Designing an antibody Fv against an HPt domain-containing protein

The target is an HPt domain-containing protein from a Bacteroidales bacterium.

Target sequence: MIDRTTFTSMYENFDKEVIDEIIEIFIREYPTRIKELEKDIQAHDFDSLAKHAHSIKGVIANFYDEDARQIAFQLEKKGKSLDSSGLDEDLLLLKKACEHLMAELNEIRKNYR

Starting Fv, with heavy chain (HC) and light chain (LC) each numbered sequentially: VH: QVQLVQSGAEVKKPGSSVKVSCKASGGDLNNFSTSWVRQAPGQGLEWMGWILIYIDKRNYAQKFQGRVIITADESSNTAYMELNSLKSEDTAVYYCAKLEPVEVKDGDKTKLEGVLIWGQGTMVTVSS VL: DIVLTQTPLSLPVSLGDQASISCRSSQSLVNSDGNTYLHWYLQKPGQSPKLLIYKVSIRLSGVPDRFSGSGSGTDFTLKISRVEAEDLGVYFCSQTNKNQPLTFGAGTKLELK

All structures and changes in binding described here are computed predictions, and none has been confirmed by measurement.

The first variant carries LC N31L, which is predicted to be neutral for binding. In CDR-L1, the asparagine only grazes target E12, whereas the leucine rests against it. (From here on, residues without an HC or LC label belong to the target.) A nonpolar side chain cannot pair with the charge of a glutamate, which may be why the closer contact earns nothing. The starting design remains the parent, the best design so far and the basis for the next variant.

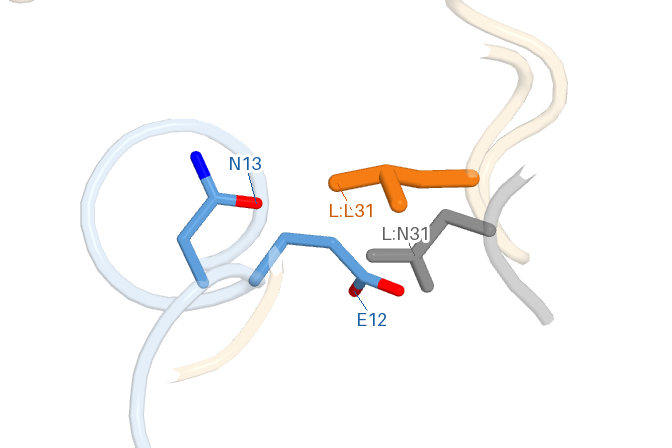
LC N31L beside target E12 and N13, with the old side chain in gray, the new one in orange and target residues in blue. These views use one predicted model apiece and draw its polar contacts as dashes; the description keeps to bonds found in a majority of the models.

The next variant combines HC F32N with LC Y37F, and its predicted grip on the target tightens. In CDR-H1, the phenylalanine lies against M10, Y11 and Y64. The asparagine gives up Y11 but touches M10 and F14, and it forms hydrogen bonds to Y64 and the M10 backbone. The backbone hydrogen bond from this position to N62 survives. In CDR-L1, LC F37 contacts E12 and N13 just as the tyrosine does, and elsewhere the HC G114 backbone gains a hydrogen bond to S9. The new polar contacts are a plausible source of the gain, but neither mutation is tested alone. Both are carried forward.

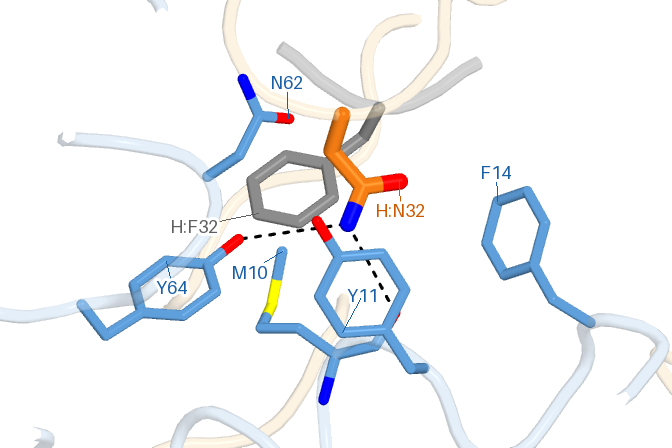
HC F32N with target M10, Y11, F14, N62 and Y64.

Against the target, the form bearing LC K55L and LC N99F is predicted to perform worse than the parent. In CDR-L2, the lysine's slight contact with E12 disappears with leucine. In CDR-L3, the phenylalanine reaches N13 and F14, where the asparagine only brushes D15. The LC T96 backbone gains a hydrogen bond to N13, but HC N32 loses its packing against M10 and HC G114 its bond to S9. The ring may shift the pose, or the positive charge near E12 may be missed. Both mutations are dropped.

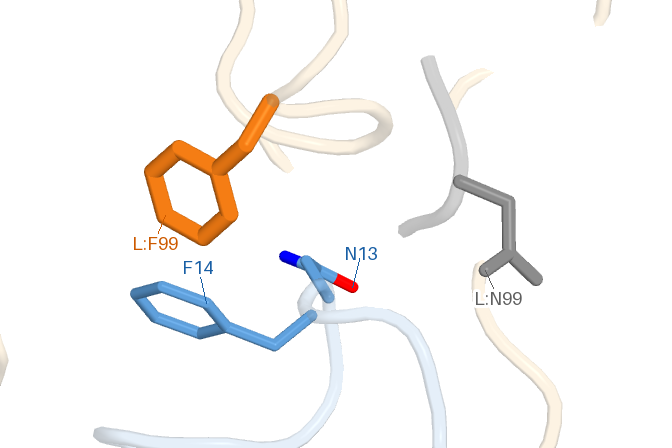
LC N99F with target N13 and F14, the old binder laid onto the new pose.

The HC L52P change greatly hurts predicted binding. This CDR-H2 leucine sits against F14 and I22, while proline makes no lasting contact. The disturbance spreads: HC N32 loses its M10 packing and Y64 hydrogen bond, HC K57 leaves V18, and HC D28 forms new salt bridges with the target's K57 and R69. Proline restricts the backbone and lacks an amide hydrogen, so it probably distorts the loop and resettles the whole Fv. The parent is kept.

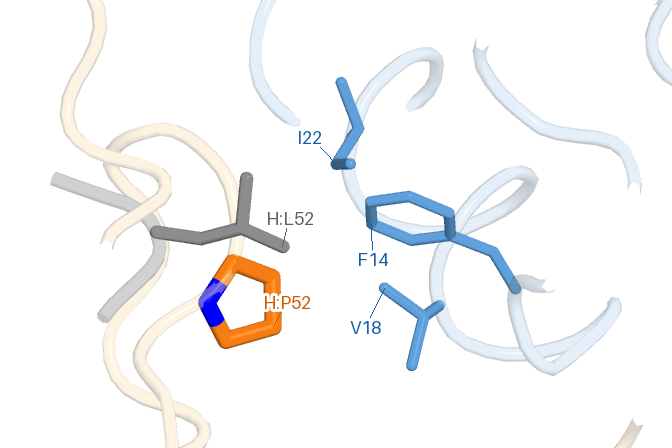
HC L52P with target F14, V18 and I22.

With HC S33F and HC E113Y together, predicted binding suffers. In CDR-H1, phenylalanine contacts F14 as the serine does, but HC L52 loses F14 and HC K57 loses V18, which suggests crowding. In CDR-H3, tyrosine removes a like-charge pairing with E12, but it also forfeits the glutamate's hydrogen bond to S9 and only skims both residues. Either mutation could be responsible, and neither is kept.

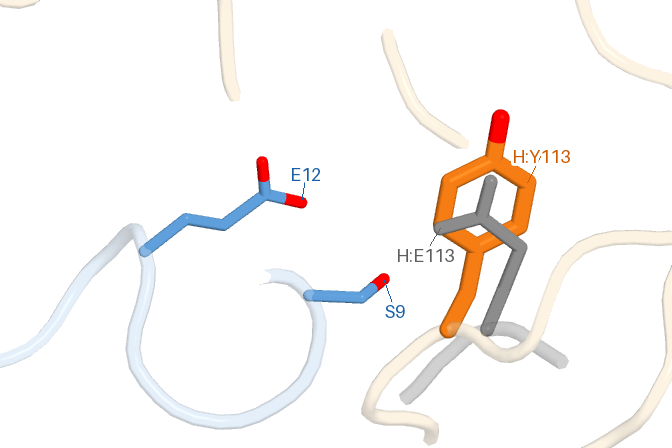
HC E113Y with target S9 and E12.

For binding to the target, HC Y54W is predicted to be detrimental. The CDR-H2 tyrosine nestles among I22, I25, F26 and V59 and makes a hydrogen bond to the F26 backbone. Tryptophan reaches F63 but loses both that bond and I25. Although HC W50 gains contact with V18, HC I55 leaves E21 and the HC N30 backbone loses its bond to N62. The larger ring appears to fit this hydrophobic site poorly, and the tyrosine stays.

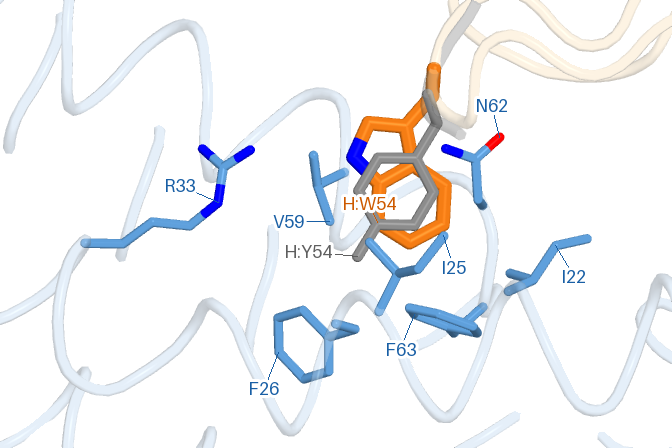
HC Y54W with target I22, I25, F26, R33, V59, N62 and F63.

The modelled grip of the LC Q100A variant on the target tightens. Neither glutamine nor alanine at this CDR-L3 position makes a persistent target contact in this comparison, so the contacts do not explain the gain. An indirect effect on loop shape is possible. This variant becomes the parent.

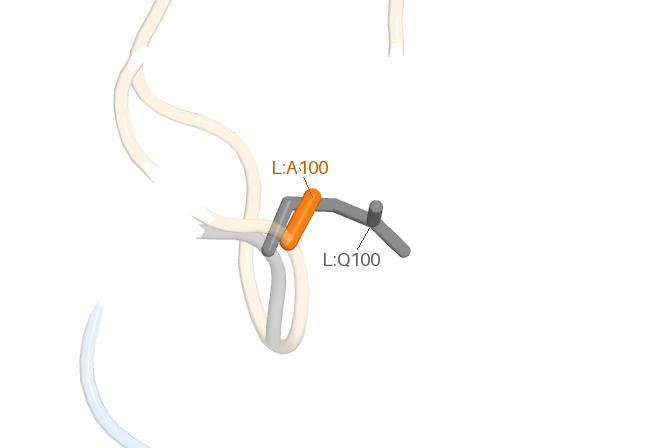
LC Q100A, with no target residue close enough to be drawn.

The HC N31V form is also predicted to perform better than its parent. In CDR-H1, the asparagine touches A61, while valine lies against both A61 and N62. Elsewhere, LC N99 gains contact with N13. A compact, branched, nonpolar side chain seems to suit this helix surface, perhaps because it covers it without burying a polar amide. The valine is carried forward.

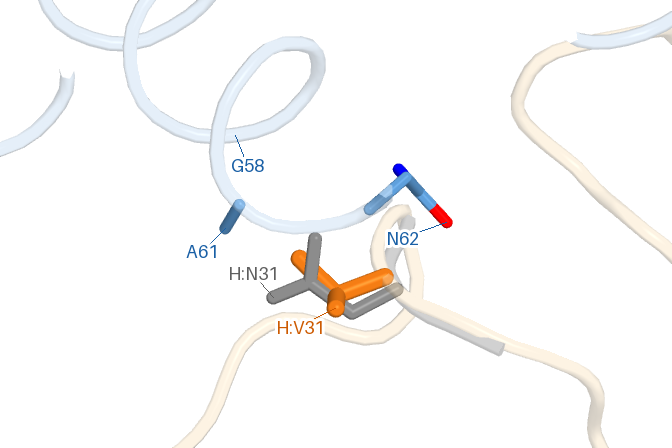
HC N31V with target G58, A61 and N62.

The paired change LC N35K and LC P101R helps predicted binding. In CDR-L1, the asparagine hardly reaches E12, but the longer, positive lysine lies along it and forms a salt bridge. Neither residue at LC position 101, in CDR-L3, holds a target contact. LC K55 now also forms a salt bridge with E12, the HC L112 backbone bonds to S9, and LC T96 adds a hydrogen bond to N13. In exchange, LC N31 loses a bond to N13, and LC N99 loses packing against N13 and F14. Charge pairing at E12 is an attractive explanation, although the arginine's share cannot be separated. Both mutations enter the parent.

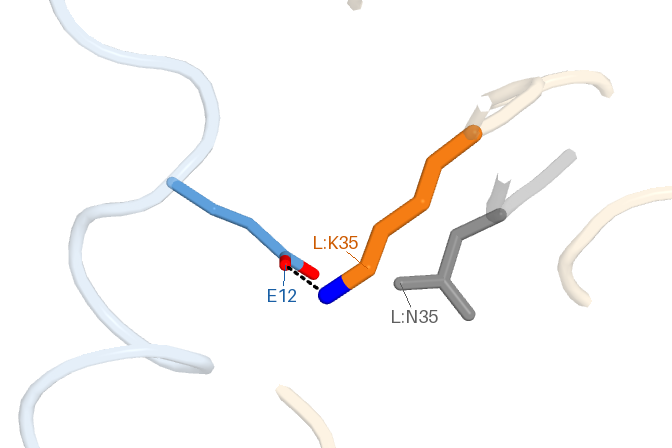
LC N35K with target E12.

When HC L112F is combined with LC F37Y, predicted binding is essentially unaffected. In CDR-H3, phenylalanine keeps the backbone bond to S9 but loses the leucine's contact with T6. The restored LC tyrosine adds a hydrogen bond to E12, while the bonds from HC E113 to S9 and from LC N99 to D15 disappear. Gains and losses may cancel, and the parent is unchanged.

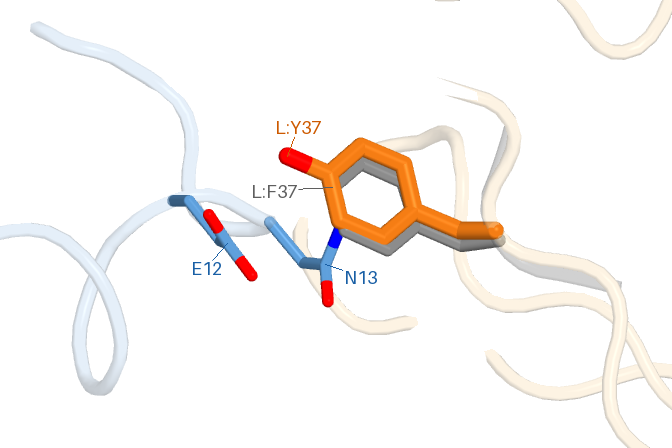
LC F37Y with target E12 and N13.

On its own, LC F37N is predicted to be neutral. The ring's packing against E12 and N13 gives way to a hydrogen bond with N13. LC T96 now touches N13 instead of hydrogen bonding to it, and LC N99 loses its bond to D15. This polar stretch of the target apparently accepts either kind of partner. The phenylalanine is retained.

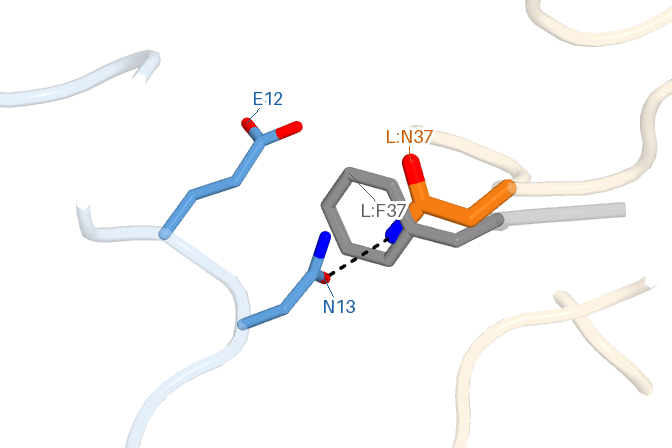
LC F37N with target E12 and N13.

The computed grip of the HC L52V variant neither tightens nor loosens. Leucine contacts F14, whereas the shorter valine only brushes F14 and I22. Since reduced packing here costs little, the damage from proline more likely stems from its effect on the backbone. The leucine stays.

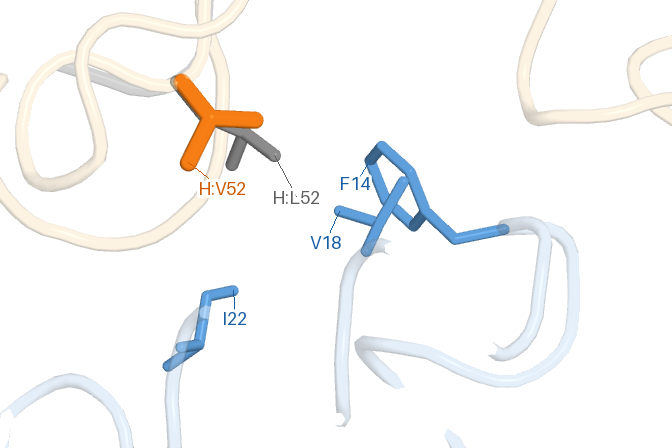
HC L52V with target F14, V18 and I22.

The form with HC Y54F and HC L99Y is predicted to perform on a par with the parent. Phenylalanine cannot hydrogen bond to the F26 backbone, but it touches F26 and keeps I22, I25 and V59. In CDR-H3, tyrosine preserves the leucine's contacts with M10 and F14 and adds a bond to the M10 backbone. Ring fit may matter more than the hydroxyl at HC position 54, unless the new bond masks a loss. Neither mutation is adopted.

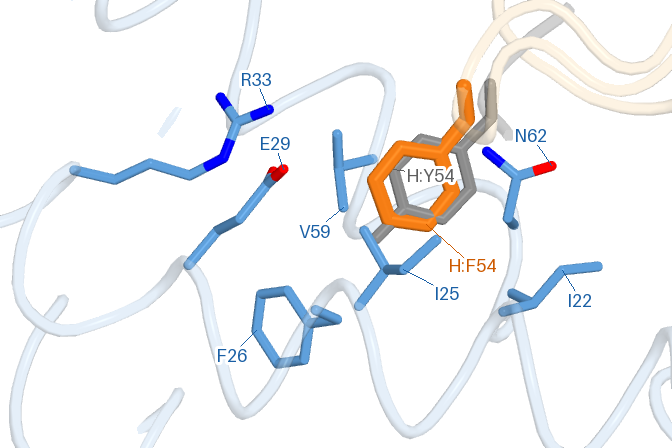
HC Y54F with target I22, I25, F26, E29, R33, V59 and N62.

The LC Y54F change is neutral for predicted binding. This framework position has no sustained target contact with either ring, so removing the hydroxyl has little to alter. The parent stands.

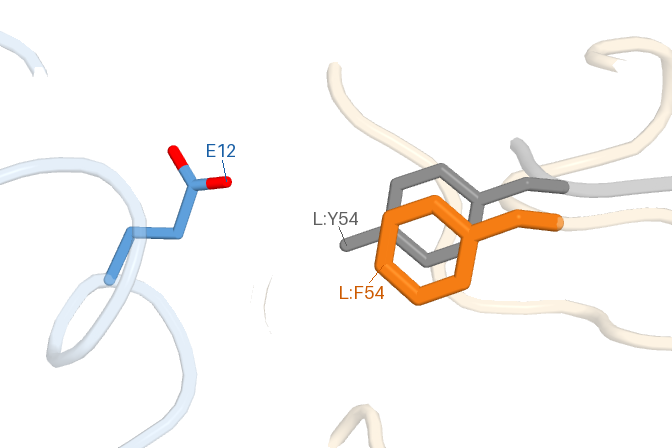
LC Y54F with target E12.

The best design overall carries HC N31V and HC F32N, together with LC N35K, LC Y37F, LC Q100A and LC P101R. It is predicted to bind far better than the starting Fv, and its interface is modelled with confidence.

Final sequence: VH: QVQLVQSGAEVKKPGSSVKVSCKASGGDLNVNSTSWVRQAPGQGLEWMGWILIYIDKRNYAQKFQGRVIITADESSNTAYMELNSLKSEDTAVYYCAKLEPVEVKDGDKTKLEGVLIWGQGTMVTVSS VL: DIVLTQTPLSLPVSLGDQASISCRSSQSLVNSDGKTFLHWYLQKPGQSPKLLIYKVSIRLSGVPDRFSGSGSGTDFTLKISRVEAEDLGVYFCSQTNKNARLTFGAGTKLELK

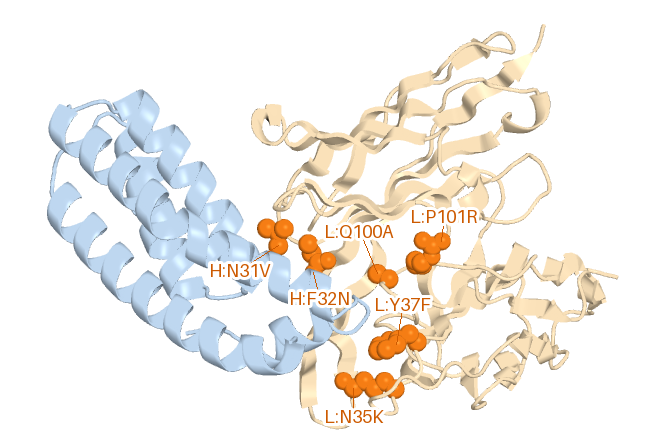
The final complex, with the target in pale blue, the binder in pale orange and side chains that differ from the start as orange spheres.

The predictions favor a binder whose heavy chain covers the target's hydrophobic surface. A tyrosine-sized ring at HC 54 fits among I22, I25 and V59, flanked by HC I55, while HC K57 pairs with E21. HC W50, HC L52 and HC L99 gather around F14, and a medium aliphatic residue suffices at HC 52. Valine suits HC 31, against A61 and N62. The favored design also has a small polar residue at HC 32, beside M10, and hydrogen bonds from CDR-H3 to S9.

From the light chain, the predictions favor charged and polar partners for the loop from E12 to D15: lysines at LC 35 and LC 55 for E12, and hydrogen bonds from LC T96 and LC N99 for N13 and D15. Alanine is preferred to glutamine at LC 100, where in the final model it meets the N13 backbone and F14, while LC 37 is tolerant. The models argue most strongly against proline at HC 52, and also against tryptophan at HC 54. Aromatics at HC 33, HC 113 and LC 99, and leucine at LC 55, deserve caution, although each was tested only as part of a pair.